The binder covers a mostly helical surface of the DUF222 domain-containing protein from Kaistia, where nonpolar side chains lie among charged and polar ones. It is a 78-residue minibinder with three helices. The structures and outcomes described here come from a structural model, so they are plausible predictions that no experiment has checked.

Target sequence: MTAEELADLVYEAERILRGDLYAVYSRDIATALVAHLNAAEDVASHVLAQLRTGEAKATTAEISQRLALVIGSNPSAGKGDAAVYGRMLAERVGAHEPTVGALEAACLRIMDTQTFLPSIAEVLTALKAEEAMQARWIVALARIPDARRGLLDAIAAEEQRTAERRTNVKRAMRWHLERGKDFPPRTVSEHDILAEVQAEMASDGVAPGSVPFVEGETWWQSVHVDG

Starting binder: SLFQDQLEFLAAGARFWKNRAKILARPEGRADFERAVELLRRIGEARDEDPDGARYQELLREFIREQERVEAEVEAAA

Predicted structure:
Amino acid sequence: MTAEELADLVYEAERILRGDLYAVYSRDIATALVAHLNAAEDVASHVLAQLRTGEAKATTAEISQRLALVIGSNPSAGKGDAAVYGRMLAERVGAHEPTVGALEAACLRIMDTQTFLPSIAEVLTALKAEEAMQARWIVALARIPDARRGLLDAIAAEEQRTAERRTNVKRAMRWHLERGKDFPPRTVSEHDILAEVQAEMASDGVAPGSVPFVEGETWWQSVHVDG
Amino acid sequence: SLFQDQLEFLAAGARFWKNRAKILARPEGRADFERAVELLRRIGEARDEDPDGARYQELLREFIREQERVEAEVEAAA
Repeated sequence: MTAEELADLVYEAERILRGDLYAVYSRDIATALVAHLNAAEDVASHVLAQLRTGEAKATTAEISQRLALVIGSNPSAGKGDAAVYGRMLAERVGAHEPTVGALEAACLRIMDTQTFLPSIAEVLTALKAEEAMQARWIVALARIPDARRGLLDAIAAEEQRTAERRTNVKRAMRWHLERGKDFPPRTVSEHDILAEVQAEMASDGVAPGSVPFVEGETWWQSVHVDG
Repeated sequence: SLFQDQLEFLAAGARFWKNRAKILARPEGRADFERAVELLRRIGEARDEDPDGARYQELLREFIREQERVEAEVEAAA
């Protein structure tokens, strides 16, 4: 598990929060993301703490030490030119004022991916790339609590909308029954029932909210609705 | 260990969400997607009941295996 993978979870949570969460699949998606963010809590806190420690500026000694590892890991670097190159590289890197975390990550990547001594430009490019990536990950990981709260709020809002829809169905059906009409077939969806009865109410000039809803009525026990 | 299973679960979860469109594009995609979402829902319930429990850990492993299967099928189709 990497900081990038954790940041991707936050990105998806925020994308869903900006999207439409009122559809059934959007609610299930939000619930599933909360499960991921809950499981990530301790890991993300640990990773974030490590990234924040790495925000400290590297000392001259740390720069020299880590660059020496890059130079010393290269078989072709064993001659006098390497010492001049090393001093020049440390001076140029030091002027950049790199963070400890970016320095370490860039040096490890260079040692893992390059077979020749890097140019000074390649080292500086790697440092800038690592600083930018770590900064993005810190921002994303710091937002995990807000993303989780937003998803929980979206779930609650969807539950409220579902309850309101069910109340409107009950009002429509009560109006329908008071006119002596039979229940629709048991396989008809709640949406289809509501749409049909509301169209009849509109034809009669009756506003849906003008029909009272009474809690505890038992006639709903005989109506099967999907949803 | 539970911690290592959580790490692998989070990695598989990130790939699942990122690759949602590729998963859904397959004929089996809707069923695979719905099974994954149901496993995630059950994982959340199990964690809430006992975050150190065997059921929670078993569900994490089931999700990881299921996603590895789906990923292999997505890759084979490419």

Round 1 makes the mutations L10->F and L40->Q. The binder bearing them is predicted to stick to the target worse than the running best, here the starting design. Beforehand, L10 in binder helix 1 nestles among target M1, L6, A40 and V43, while L40 in helix 2 rests against target H36. The variant cannot be placed reliably. The ring may be too bulky or the amide too polar, but neither is tested alone.

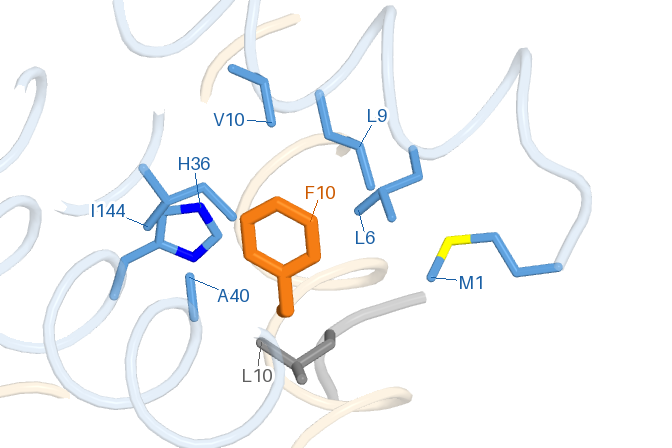
L10->F near target M1, L6, H36 and A40, with the old side chain gray, the new one orange and target residues blue. Here and below, any dashes link polar atoms that lie close in one sampled model; some don't hold up in repeat predictions, and the text doesn't count them.

Round 2 combines V37->R and R47->I, which reads as a loss for predicted binding. Neither helix 2 residue has a lasting target contact in the starting design, and the variant's position is uncertain, so the contacts do not explain the loss.

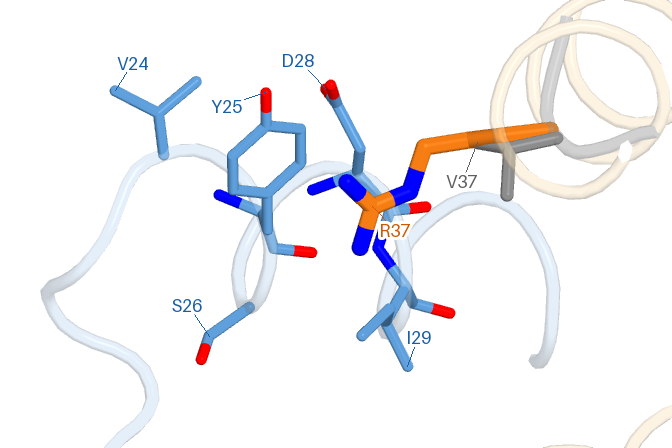
V37->R overlaid on the earlier pose, near target Y25, D28 and I29.

Round 3 tries Q6->F and G13->T. Should they be adopted, the target is expected to be held more weakly. In helix 1, Q6 makes no consistent contact and G13 only grazes target H36. No dependable binding mode emerges afterwards. Threonine may crowd a spot where glycine leaves room, though the phenylalanine could also be responsible.

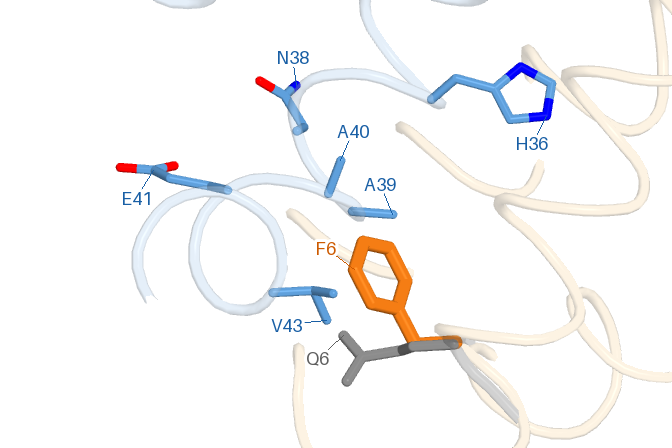
Q6->F overlaid on the earlier pose, near target A39, A40 and V43.

Round 4 sets the L7->E and R20->N variant against the target: a loss in predicted affinity. In helix 1, L7 originally leans on target M1, and R20 sits near the similarly charged target R15. The model finds no convincing fit for the variant. Any relief from charge repulsion seems insufficient, perhaps because glutamate is a poor partner for methionine.

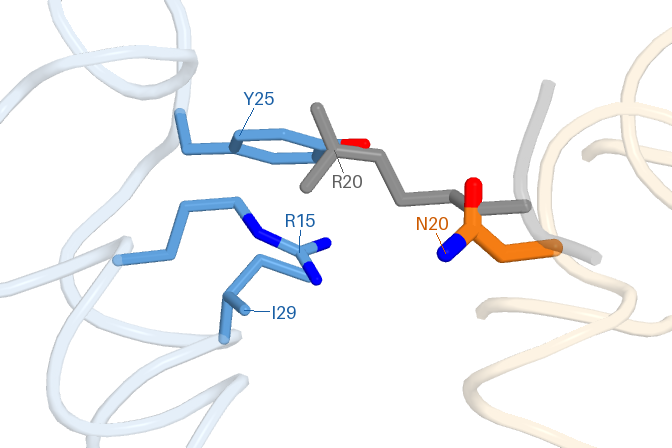
R20->N with target R15, Y25 and I29.

Round 5 makes A14->S alone. All told, this variant is computed to bind the target more weakly. A14 in helix 1 lies against target L9, and with serine there the complex becomes uncertain. A hydroxyl beside a leucine may be costly unless it finds a hydrogen-bond partner.

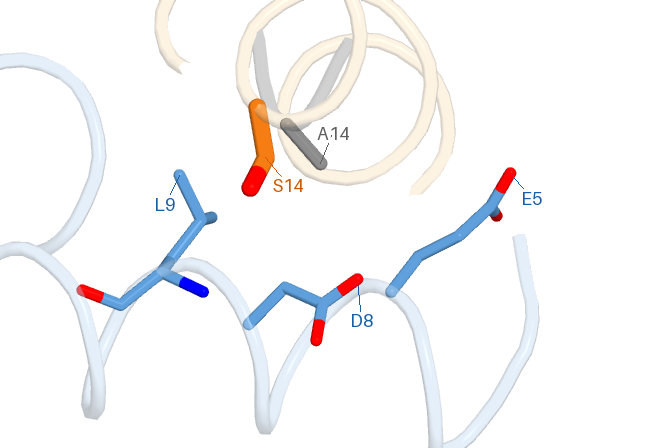
A14->S overlaid on the earlier pose, near target E5, D8 and L9.

Round 6 pairs F9->L with F33->K. In the model, the binder bearing both sticks worse than the running best. F9 in helix 1 starts out against target A39, and F33 in helix 2 against target I29. The variant has no trustworthy placement. Shrinking one ring to leucine and replacing the other with a charge plausibly sacrifices nonpolar contact.

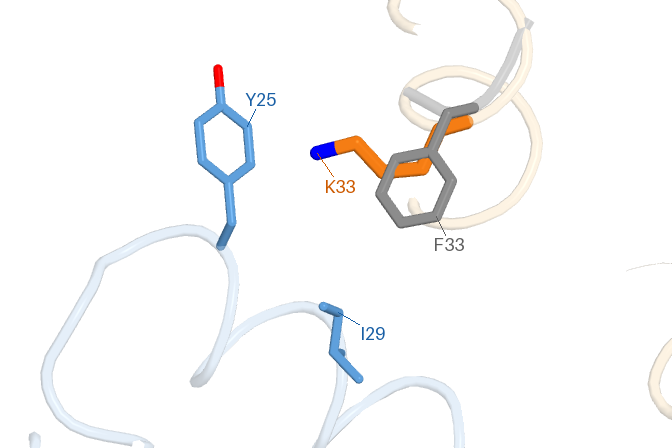
F33->K overlaid on the earlier pose, near target Y25 and I29.

Round 7 tries E34->Y, which looks like a non-event for predicted binding. E34 in helix 2 has no regular partner on the target, and the tyrosine merely brushes target D28, while binder L10 loses touch with target M1. The position seems peripheral. The starting design remains the running best.

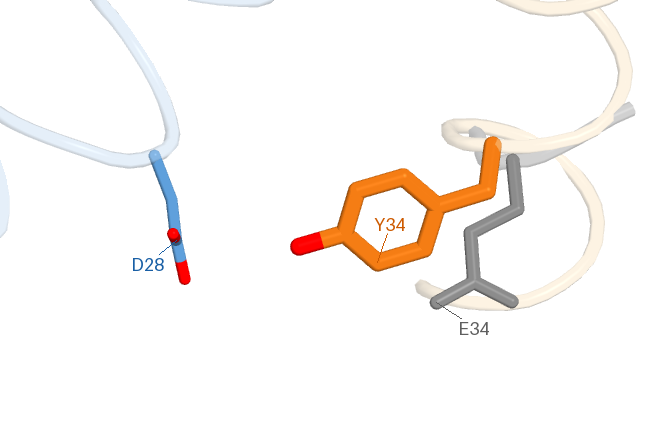
E34->Y beside target D28, with the old binder overlaid on the new pose.

Round 8 makes V37->Q and R47->L. If they are adopted, the predicted hold on the target weakens. Neither original helix 2 side chain steadily engages the target, and the variant cannot be positioned with confidence, leaving the cause unclear.

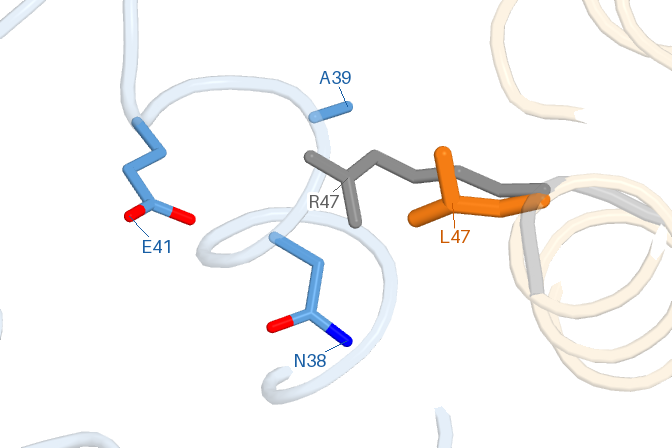
R47->L overlaid on the earlier pose, near target N38, A39 and E41.

Round 9 tests L40->T against the target: a large gain in predicted affinity. Leucine at this helix 2 position simply lies against target H36, whereas threonine keeps that contact and adds a hydrogen bond. A short hydroxyl-bearing side chain likely suits the histidine ring, which can donate or accept such bonds. Elsewhere, binder F3 gains contact with target L51, while binder F9 leaves target A39, binder L10 leaves target M1, and binder W17 gives up its own hydrogen bond to target H36. L40->T is carried forward.

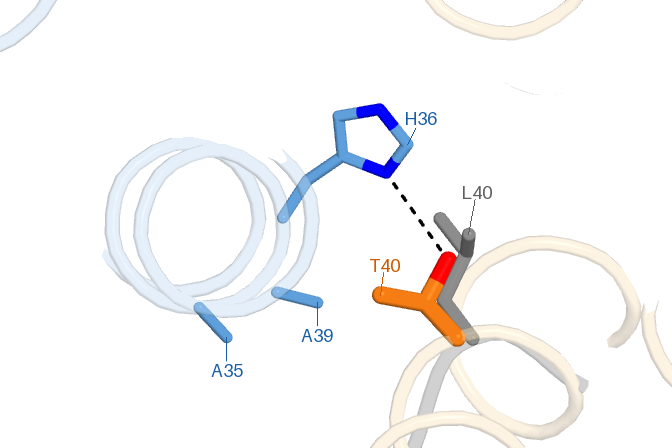
L40->T near target A35, H36 and A39, with the old binder overlaid on the new pose.

Round 10 makes F9->Y. Overall, the variant is predicted to bind far more weakly than the new running best. Both rings sit against target H36 and V43, so the contacts alone do not account for the drop. One possibility is that the added hydroxyl is shielded from water without gaining a partner.

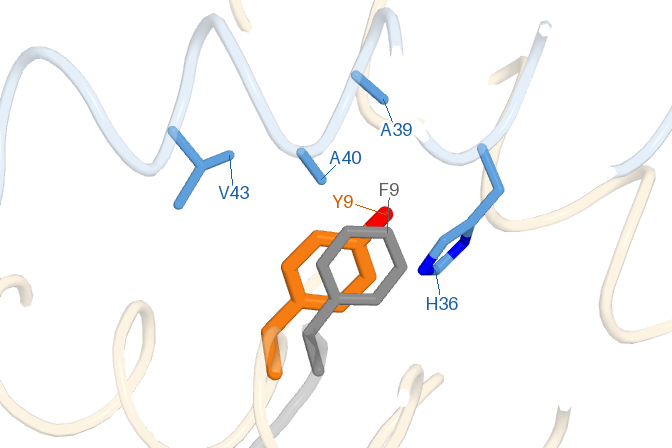
F9->Y with target H36, A39, A40 and V43.

Round 11 combines A21->E and Y56->R. The binder carrying them is expected to stick far worse than the running best. Position 21 in helix 1 goes from no stable contact to skimming target R15. In helix 3, Y56 covers target V43, a contact arginine does not keep. The binder shifts, bringing its F9, L10 and F63 against target A39, L6 and H36, respectively. Losing the ring against valine is a reasonable suspect, although that mutation is not isolated.

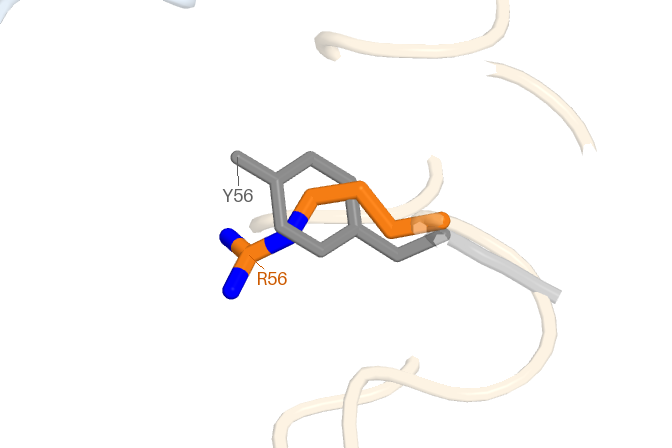
Y56->R with the old binder overlaid on the new pose and no target residue near enough to draw.

Round 12 pairs Q6->A with A14->S, which amounts to a gain for predicted binding. Q6 by now rests on target V43 and V47, which alanine hardly reaches. S14 preserves the contact with target L9, adds one with target D8, and hydrogen-bonds to the backbone of target E5 and L9. Serine alone fares poorly in round 5, so its value may depend on T40 or A6, or the gain may come from Q6->A. Both mutations join the running best.

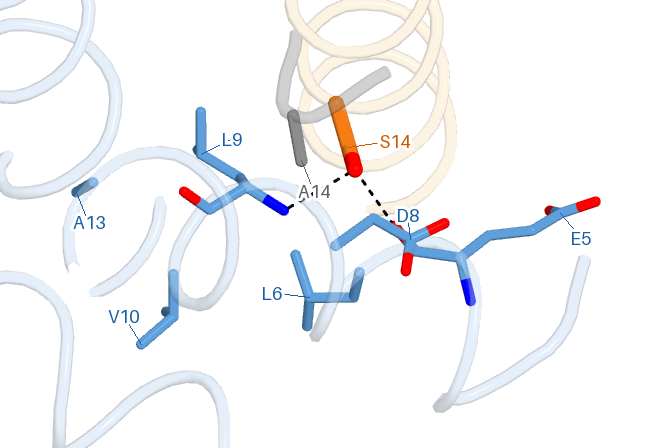
A14->S with target E5, D8, L9 and their neighbours.

Round 13 makes V37->Q and E68->R. Should both be adopted, the target is predicted to be held more tightly. Valine and glutamine at position 37 each just graze target A32, position 68 in helix 3 has no persistent contact either way, and binder L7 loses its contact with target V47. None of this explains the gain. Both mutations are kept.

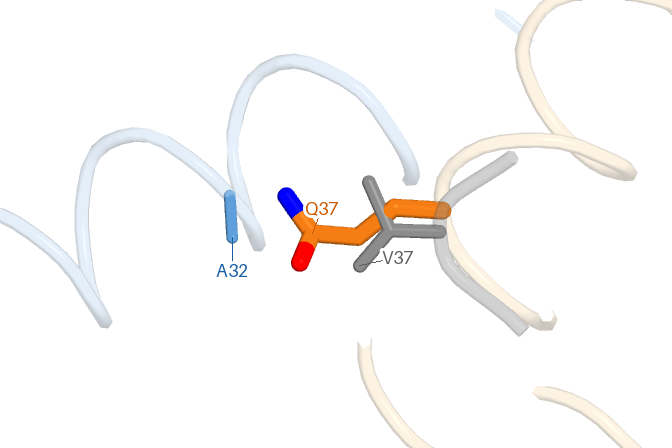
V37->Q beside target A32.

Round 14 assesses W17->F with F33->M: a large loss in computed affinity. W17 in helix 1 spans target L9, A32, L33 and H36, and phenylalanine retains all but L9. M33 touches target I29 and A32 just as F33 does, and binder L7 and L24 pick up target V47 and I29, respectively. Tryptophan's wider ring may be needed to bridge this patch, though the flexible methionine could contribute to the loss.

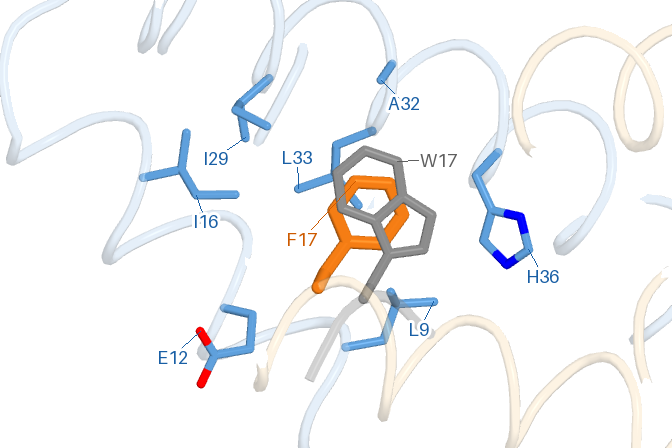
W17->F with target L9, A32, L33, H36 and their neighbours.

Round 15 tries L10->Y and S14->W. On balance, the modelled variant binds far more weakly. L10 fits among target A40, V43, A44 and L141, and tyrosine trades V43 and L141 for target L6 and I144. W14 loses serine's bond to the target E5 backbone and reaches beyond target L9 to V10, A13, L37 and L151. The binder moves: its L7 gains target L141, but its F3 leaves target Q50, its W17 leaves target L9, and its R15 loses a salt bridge to target E5. The added bulk probably unseats helix 1.

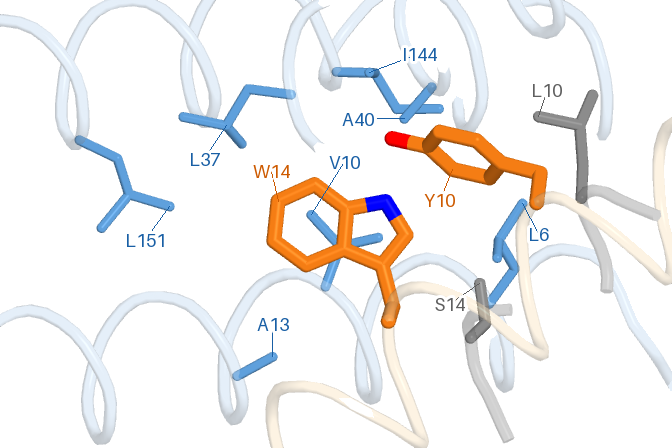
L10->Y and S14->W among target L6, V10, A13, L37, A40, I144 and L151.

Round 16 makes F3->Q. The binder bearing it is predicted to stick worse than the running best. Near the start of helix 1, F3 lies across target V47, Q50 and L51. Glutamine offers only a hydrogen bond to target Q50, while binder L7 regains target V47. Broad nonpolar coverage appears to be worth more here than that polar bond.

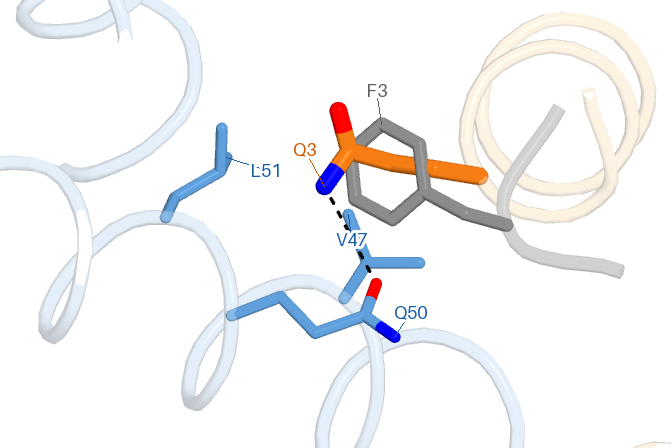
F3->Q with target V47, Q50 and L51.

Round 17 combines L10->M and R20->V, which comes out as a large loss for predicted binding. Methionine keeps target A40 and V43 but exchanges target A44 and L141 for L6. Although still near target R15, binder R20 now forms a salt bridge with target E12 and lies along target I16; valine instead meets target Y25. A new salt bridge between binder R30 and target D28 does not compensate. Both leucine's branched shape and arginine's charge may matter.

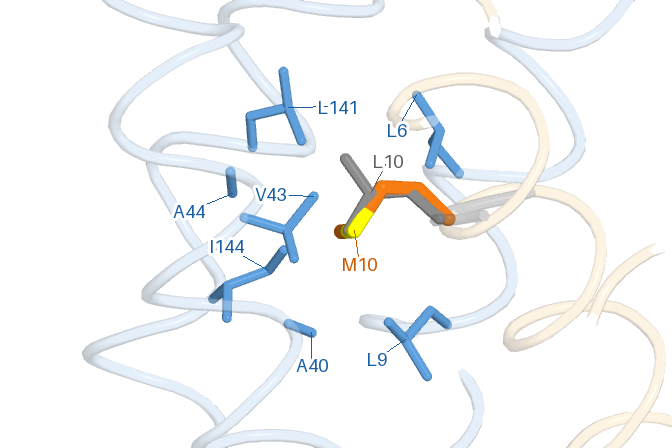
L10->M with target L6, A40, V43, A44, L141 and their neighbours.

Round 18 tries R20->N alone. Were it adopted, the target would be expected to be held more weakly. Asparagine gives up the salt bridge to target E12 and the contact with target I16, only glancing off target E12 and Y25. Arginine's reach and charge apparently outweigh any repulsion from target R15.

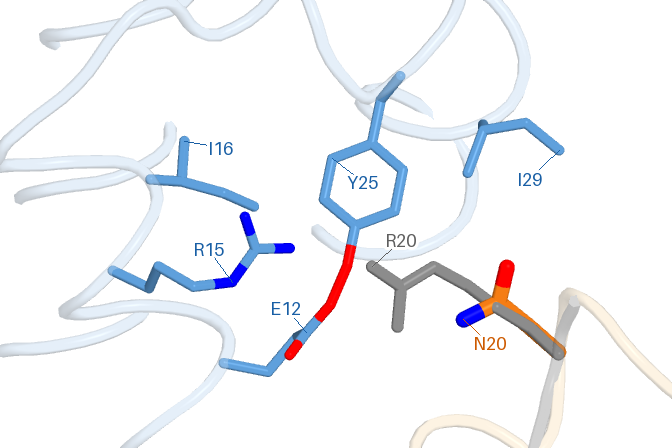
R20->N with target E12, R15, I16, Y25 and I29.

The best design overall is the one from round 13, carrying Q6->A, A14->S, V37->Q, L40->T and E68->R. It is predicted to bind far better than the starting design, and its interface is modelled with confidence.

Final binder: SLFQDALEFLAAGSRFWKNRAKILARPEGRADFERAQELTRRIGEARDEDPDGARYQELLREFIREQRRVEAEVEAAA

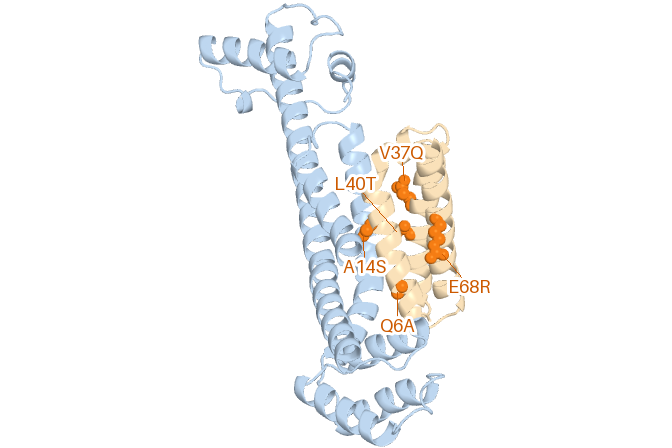
The whole final complex, with the target pale blue, the binder pale orange and side chains that differ from the start as orange spheres.

The predictions favor a binder whose first helix presents a closely fitted nonpolar face. That means F3 over target V47 and L51, L7 against target M1, L6 and W137, F9 against target H36 and V43, L10 among target A40, V43, A44 and L141, and W17 reaching from target L9 to H36. From the other helices, binder F33 covers target I29 and A32, and binder Y56 covers target V43.

Polar side chains are favored where they have a partner. The clearest case is binder T40, which hydrogen-bonds to target H36. Binder S14 bonds to the target E5 backbone, though it is favored only alongside other mutations, and binder R15, K18 and R20 pair with the acidic target E5, D8 and E12. The predictions argue against tyrosine at binder position 9, glutamine at 3 and asparagine at 20. Less directly, since the evidence comes from paired mutations, they discourage bulky rings at 10 and 14, a smaller ring at 17, and giving up the aromatics at 33 and 56.